User: How can a nanobody grip a site where charged groups sit among greasy and aromatic side chains? The target is a PilZ domain-containing protein from Gammaproteobacteria.

Target sequence: MKDQRQFLRKALHCTVSIFDENQKSVGVMADYSDTGIMIASYQAIAVNQTFHFSMIDLPGNSGTKRSGRIEVQSAWCDKINTTQFGTGFRLLKADDSAKQMFQSYDAAQ

Starting nanobody: DVQLQASGGGSVQAGGSLRLSCVASQNISRFVGLGWYRQVPGSQRERVALISAILIKYAGSVEGRFTISRDNAKNSIYLQMNNLKPEDSAVYYCRADLRRDYWGQGTQVTVSS

Predicted complex (target, then binder):
């Protein structure tokens, strides 16, 4: 019998790059849900800490990048392959631009 | 792997109250999010309430009537449902968001007018 449960963590159909407050690259968003995001990175990220990140994408190869700001709290961090870590974050706040970006990702599903 | 056991459903008259419980098989302090969802036959599950470390959100249709809470020592979350209405009738599922979605088996809530 097919599992009837929904999968609310969703993949992305475009690259979403993550930058810290100093505009240094942190990694890329690997997936998201209504409660949080996962970021893939080459460096481990400390858990139970609050971060302010920028999300940047270029939807559909248009000429205009979108940028949104999020406040997140790391919940877990583990190696996901030989070179990368995955970090799960609780989404605490998103500005209007980030909310619109997430809405567009939901629509592209 | 995370296992979730939901309980506390039942039948009540409109205006009544129920308290749902969900027990997780492991420490909930690492979860990205926890919540309650509900489903009527033929529809998608809809979010009723979610709770994370510092964030609580409710569906507009239940705000002021439902309260989500957590007890980390018991690895549990709860949904206190007050002033129940017939449109609240559904199977209620708890959900854990960690690396992927985990769902409880559901508990039926039936509200008669």
């Amino acid at each position: 019998m097919k599992d009837q449960r929904q999968f609310l963590r969703k993949a992305l159909h475009c690259t979403v790059s993550i930058f810290d407050e100093n505009q240094k690259s942190v990694g890329v968003m690997a997936d998201y849900s209504d409660t949080g995001i996962m970021i893939a990175s080459y460096q481990a990220i400390a858990v139970n800490q609050t971060f302010h990140f920028s999300m940047i994408d270029l939807p559909g190869n248009s000429g205009t990048k979108r940028s949104g700001r999020i406040e997140v709290q790391s919940a877990w961090c583990d190696k996901i392959n030989t070179t990368q870590f995955g970090t799960g974050f609780r989404l605490l706040k998103a500005d209007d631009s980030a909310k619109q970006m997430f809405q567009s990702y939901d629509a592209a599903q | 792997d995370v296992q979730l056991q939901a309980s506390g459903g039942g039948s009540v008259q409109a205006g009544g109250s129920l308290r749902l419980s969900c027990v997780a098989s492991q420490n909930i302090s690492r979860f990205v999010g926890l919540g309650w969802y509900r489903q009527v036959p033929g529809s998608q599950r809809e979010r009723v309430a979610l709770i994370s470390a510092i964030l609580i959100k409710y569906a507009g249709s239940v705000e002021g009537r439902f309260t989500i809470s957590r007890d980390n020592a018991k690895n549990s979350i709860y949904l206190q449902m007050n002033n129940l209405k017939p449109e609240d009738s559904a199977v209620y599922y708890c959900r854990a968001d960690l690396r992927r979605d985990y769902w409880g088996q559901g508990t039926q809530v039936t509200v008669s007018s």

Advisor: It has to cover nonpolar surface while finding partners for the charges it buries. All structures and outcomes here are computed, not measured. Numbering runs sequentially along each chain, without an antibody scheme.

User: The binder's R95, in CDR3, packs against target L8 and forms a salt bridge with D34. Does predicted binding go down after R95F?

Advisor: Yes, sharply. No reliable bound pose emerges. Phenylalanine probably suits this spot poorly because it offers the acidic D34 no positive charge.

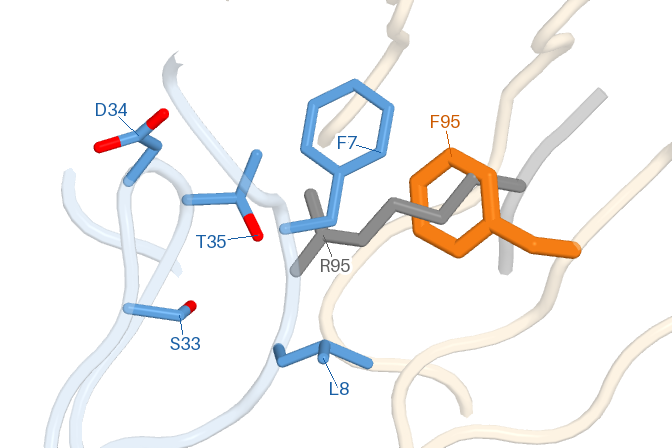
R95F near target L8 and D34, with the old side chain gray, the new one orange and target residues blue. Only one of the repeated predictions is pictured each time, with dashes for its possible hydrogen bonds; the text follows the consensus of the predictions, so the two can differ.

User: Binder I54, in CDR2, rests on target L92. In CDR3, L98 packs on target W76 and hydrogen-bonds to it through the backbone, while D101 contacts F7 and hydrogen-bonds to the L8 and R9 backbone. Is binding preserved, improved or reduced by I54T+L98F+D101I?

Advisor: Predicted binding improves, making this the best design so far. T54 makes no lasting contact, F98 keeps both W76 interactions, and I101 packs against L8 and R9. Binder R30 loses its salt bridge to target D78, and R95 leaves L8. Better nonpolar packing may explain the gain, but no single substitution can take the credit.

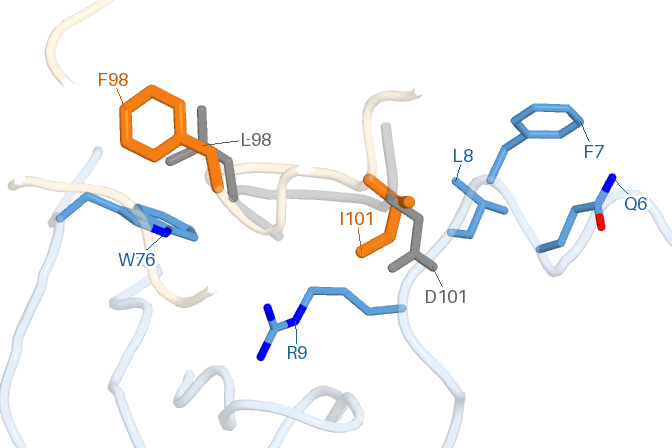
D101I and L98F beside target L8, R9 and W76.

User: In CDR1, binder S29 makes a backbone hydrogen bond to target R90, and G33 grazes T35. R99, in CDR3, lies on target W76 and pairs with D78. Would S29E+G33L+R99N help or hurt?

Advisor: It is predicted to hurt badly, leaving no dependable pose. Losing the D78 salt bridge or crowding the glycine's position could be responsible.

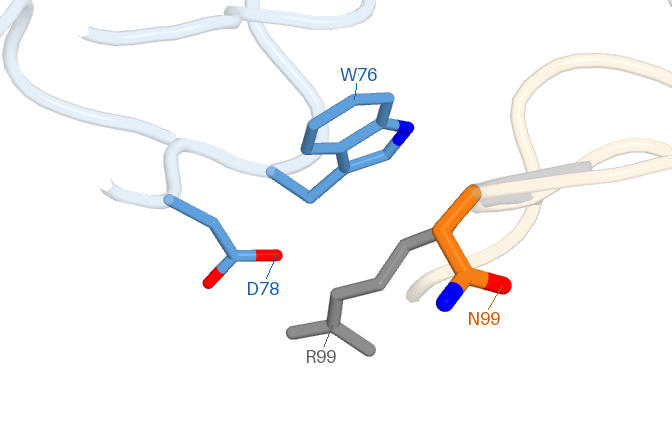
R99N near target W76 and D78, overlaid on the earlier design's pose.

User: Binder R30 brushes target A75, W76 and R90. D97, in CDR3, forms a salt bridge with target R9 and hydrogen bonds with S33 and T35. What does changing both along with S29, as S29N+R30M+D97Y, do to affinity?

Advisor: It greatly reduces predicted affinity, and no convincing complex forms. A bulky, neutral tyrosine replacing that well-connected aspartate is a plausible cause, though the other substitutions may contribute.

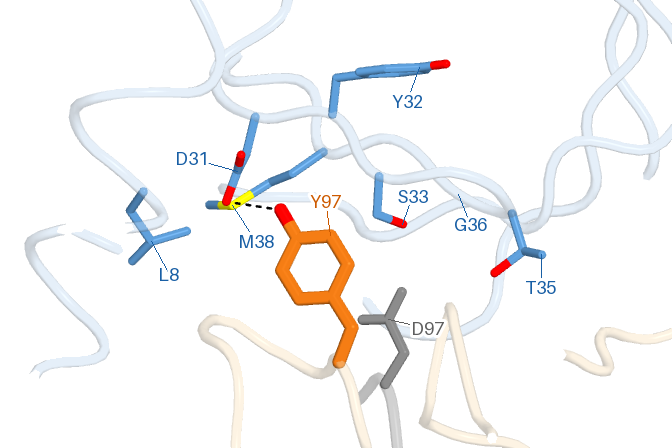
D97Y near target S33, T35 and G36.

User: Does binding go down with D97N alone, at that same contact with target R9, S33 and T35?

Advisor: Yes, steeply in the prediction, with no trustworthy pose. Asparagine has nearly the same shape and can still hydrogen-bond, so the negative charge appears to be what matters.

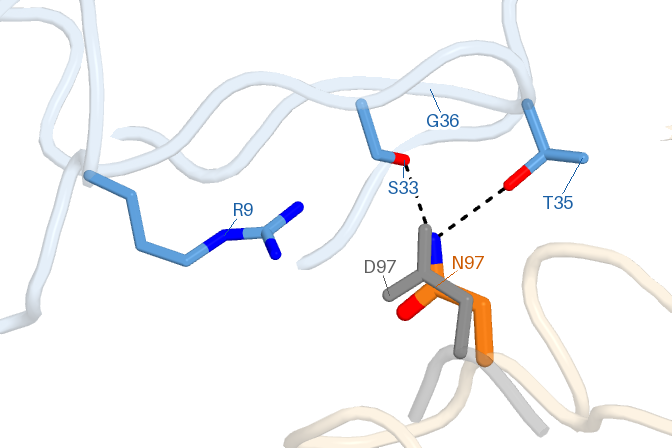
D97N beside target R9, S33 and T35.

User: Binder I101 packs against target L8 and R9. Does I101T preserve, improve or reduce binding?

Advisor: It reduces computed binding. T101 only skims Q6 and F7, and binder D97 loses its salt bridge to R9. The smaller, more polar threonine probably covers this patch less well.

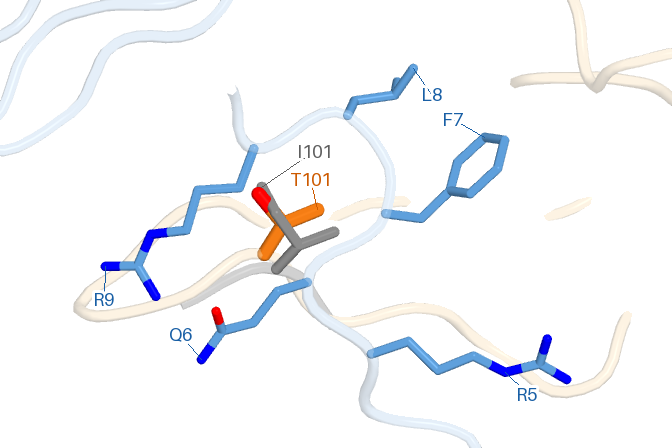
I101T beside target Q6, F7, L8 and R9.

User: Would D97R help or hurt, given that the aspartate pairs with target R9?

Advisor: It is expected to hurt severely, and the binder finds no reliable pose. Arginine likely replaces attraction to R9 with repulsion, while adding bulk near S33 and T35.

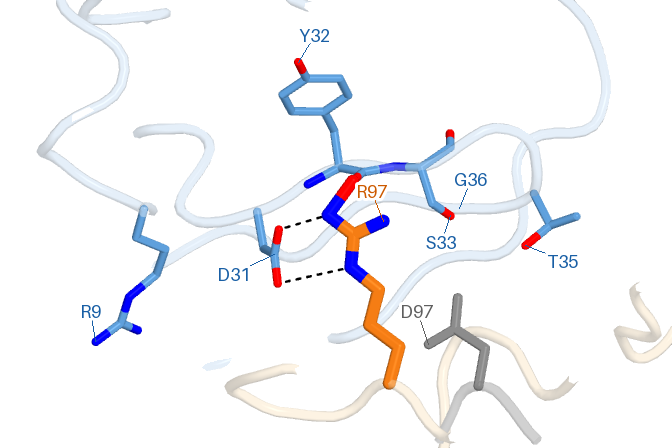
D97R near target R9, S33 and T35.

User: Binder S29 holds target R90 through a backbone hydrogen bond. What does S29D do to affinity?

Advisor: It raises predicted affinity and becomes the best design so far. The backbone bond remains, while binder W103 loses contact with target F7. A negative charge near R90 may help, but no new salt bridge appears, so the contacts leave the gain unexplained.

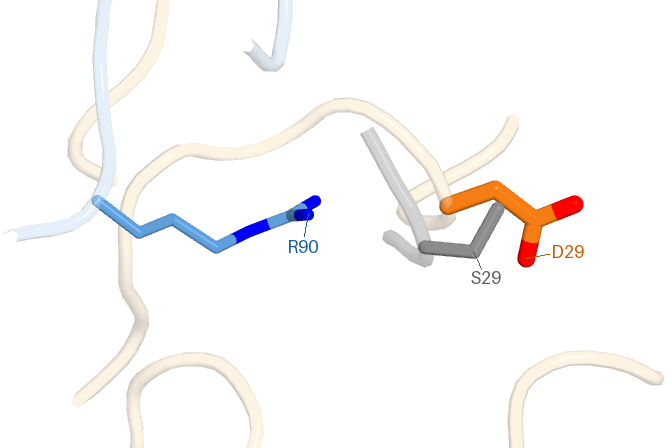
S29D beside target R90.

User: Binder S52, in CDR2, sits against target T35. Does binding drop after S52G?

Advisor: Yes, the modelled drop is large. G52 hardly reaches T35, and binder V32 leaves target R90 as A53 settles against it. Removing the side chain probably costs a snug contact and may loosen the loop.

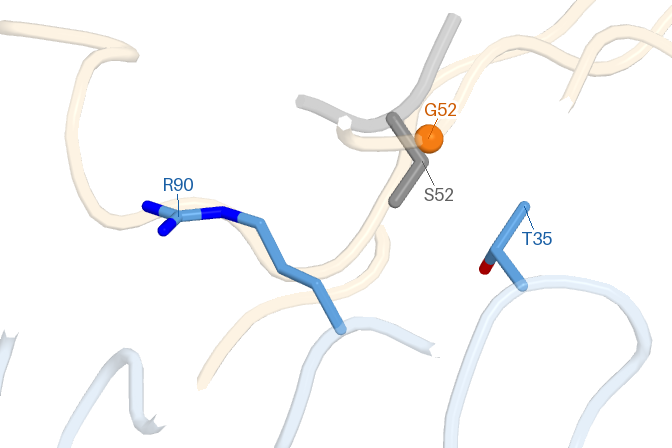
S52G near target T35 and R90.

User: Nearby, binder L50 packs on target D34 and T35. Is binding preserved, improved or reduced following L50F?

Advisor: It is greatly reduced in the prediction. F50 keeps only T35, and binder S52 loses its own contact there. The rigid ring seems too large for the space.

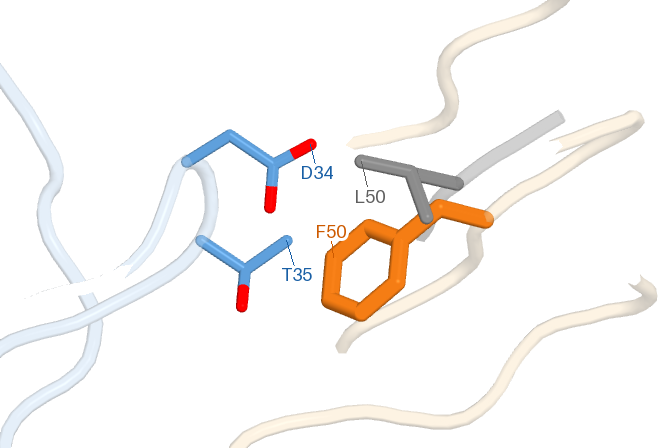
L50F beside target D34 and T35.

User: Binder A53, also in CDR2, lightly touches target Q73, R90 and L92. Would A53W help or hurt?

Advisor: It hurts predicted binding. The pose shifts, W53 finds no steady partner, and the L50–D34 and S52–T35 contacts disappear. The large indole probably cannot fit without displacing the binder.

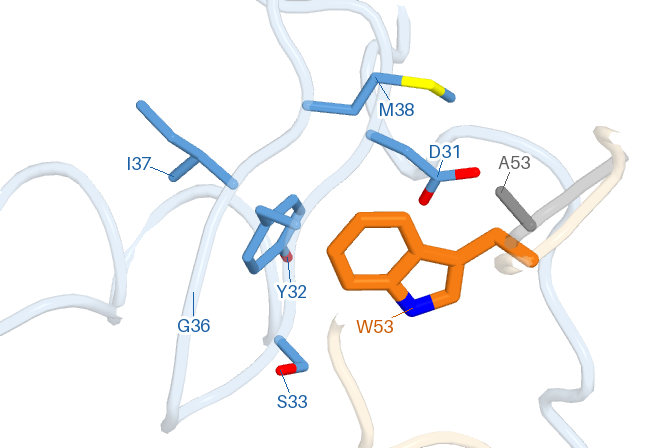
A53W near target Y32, S33 and M38, with the old binder overlaid on the new pose.

User: With D29 in place, binder I101 still rests on target L8 and R9. What does I101T do to affinity now?

Advisor: It again lowers computed affinity. T101 just brushes R9, although binder Y37 gains contact with L8. The D97 salt bridge survives this time, so lost nonpolar packing is the likelier common cause.

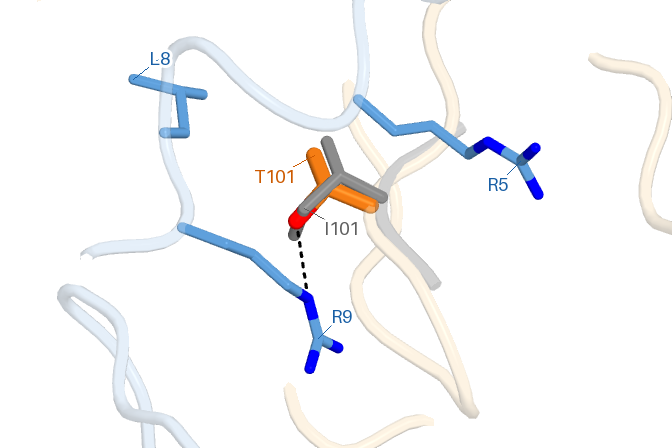
I101T near target R5, L8 and R9.

User: Binder D97 still engages target R9, S33 and T35. Does binding go down after D97S?

Advisor: Yes, predicted binding falls heavily, with no credible pose. Serine is small and polar but neutral, which again points to a need for the carboxylate.

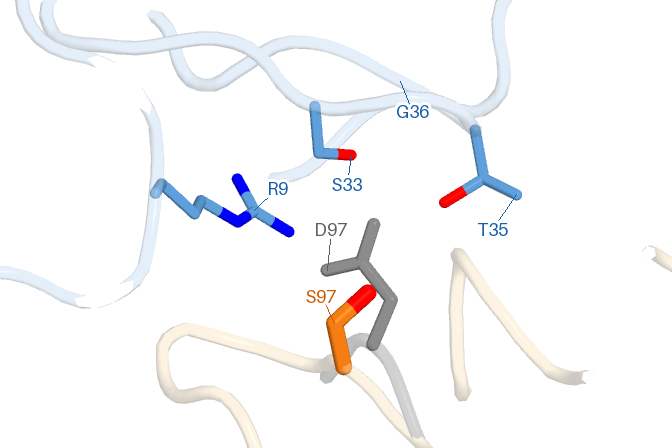
D97S near target R9, S33 and T35, overlaid on the earlier design's pose.

User: Binder F31, in CDR1, hydrogen-bonds to target R90 through its backbone. Does F31W preserve, improve or reduce binding?

Advisor: It strongly reduces modelled binding. The backbone bond persists, and only binder L50's contact with target D34 is lost. That hardly explains so large a drop, though the bigger ring might disturb the loop's own packing.

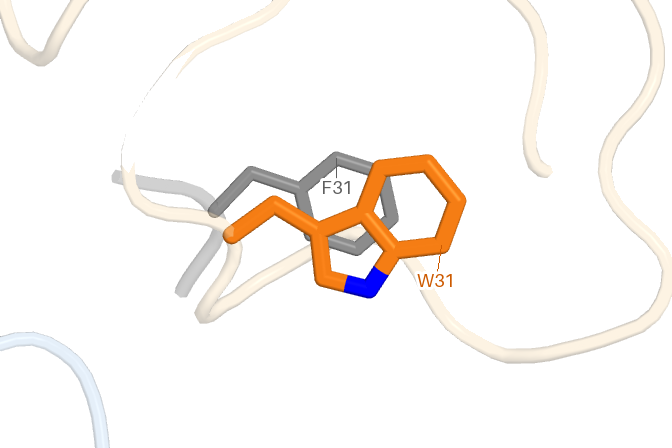
F31W, with no target residue close enough to be drawn.

User: Binder R95 now only grazes target S33. Would R95K help or hurt?

Advisor: It is predicted to help, giving the best design so far. K95 restores a salt bridge to D34, and binder R45, I101 and W103 all gain packing on target F7. Unlike phenylalanine, lysine keeps the positive charge, and its slimmer tip may fit better than arginine's.

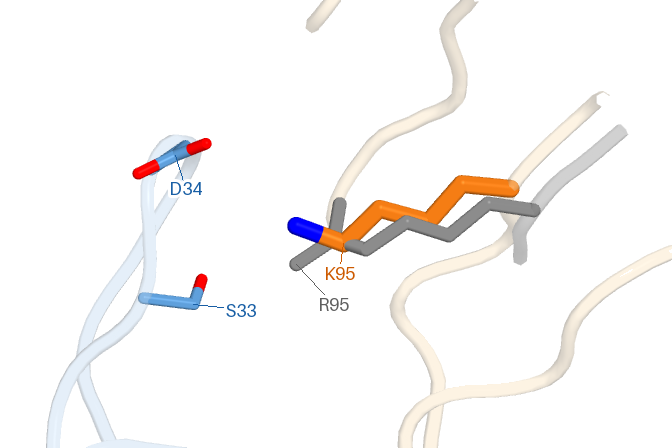
R95K beside target S33 and D34.

User: Binder D29 and F31 make backbone bonds to target R90, and S52 contacts T35. What does D29T+F31W+S52R do to affinity?

Advisor: It cuts predicted affinity sharply, leaving no reliable pose. F31W is already unfavorable alone, and a long arginine may crowd T35, but their shares cannot be separated from that of D29T.

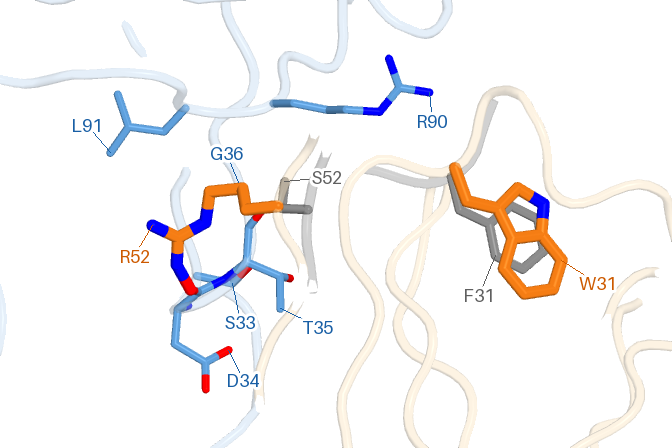
S52R and F31W, shown with target D34, T35 and R90.

User: Binder L55, in CDR2, skims target L91. F98 packs on and backbone-bonds to W76, and R99 contacts W76 and pairs with D78. Does binding go down after L55F+F98L+R99Y?

Advisor: Yes, by a wide predicted margin, with no convincing complex. The starting design docks with leucine at 98, so losing R99's salt bridge is a likelier cause, though it is not isolated.

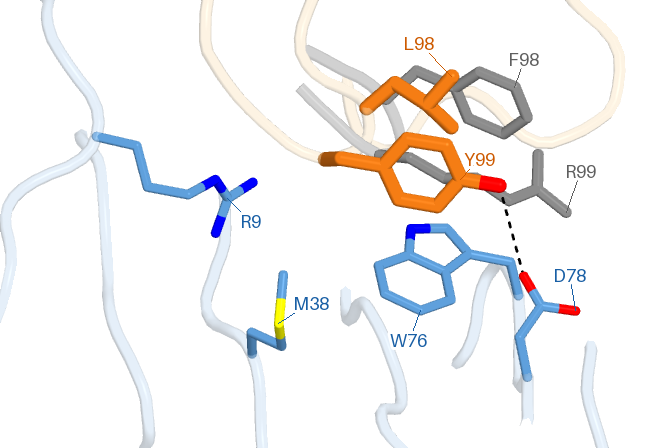
R99Y and F98L near target W76 and D78.

User: With K95 present, binder S52 still leans on target T35. Is binding preserved, improved or reduced by S52G?

Advisor: Once more it is greatly reduced in the prediction. G52 has no stable target contact, which supports a role for serine's small side chain against T35.

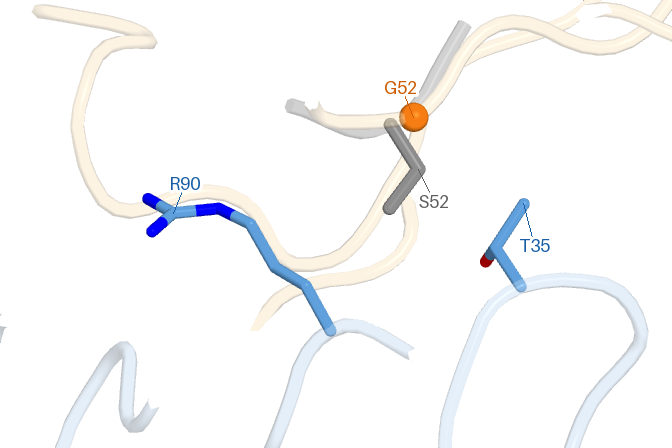
S52G shown with target T35 and R90.

User: Which design is best overall?

Advisor: The one carrying S29D+I54T+R95K+L98F+D101I. Its predicted binding is far better than the starting nanobody's, and its interface is modelled with confidence.

Final sequence: DVQLQASGGGSVQAGGSLRLSCVASQNIDRFVGLGWYRQVPGSQRERVALISATLIKYAGSVEGRFTISRDNAKNSIYLQMNNLKPEDSAVYYCKADFRRIYWGQGTQVTVSS

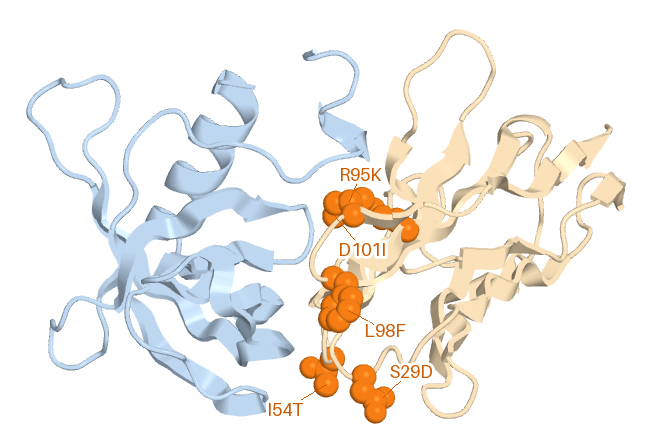
The final complex, with the target pale blue, the binder pale orange and side chains that differ from the start as orange spheres.

User: What does this target want from a binder?

Advisor: The predictions favor matched charges bordered by close packing. Binder position 97 wants aspartate, facing target R9, S33 and T35. Position 95 favors lysine, which joins binder R47 and Y37 around target D34. Binder R99 pairs with target D78 and F98 covers W76, though neither is tested alone.

For packing, the predictions favor isoleucine over threonine at binder 101, covering target F7, L8 and R9 with help from binder R45 and W103 on F7. Binder V32, L50 and S52 fit around target T35. The backbones of binder 29 and 31 hold target R90, with aspartate and phenylalanine preferred there.

They disfavor removing or reversing the charge at 97, phenylalanine at 95, glycine at 52, and larger aromatic side chains at 31, 50 or 53.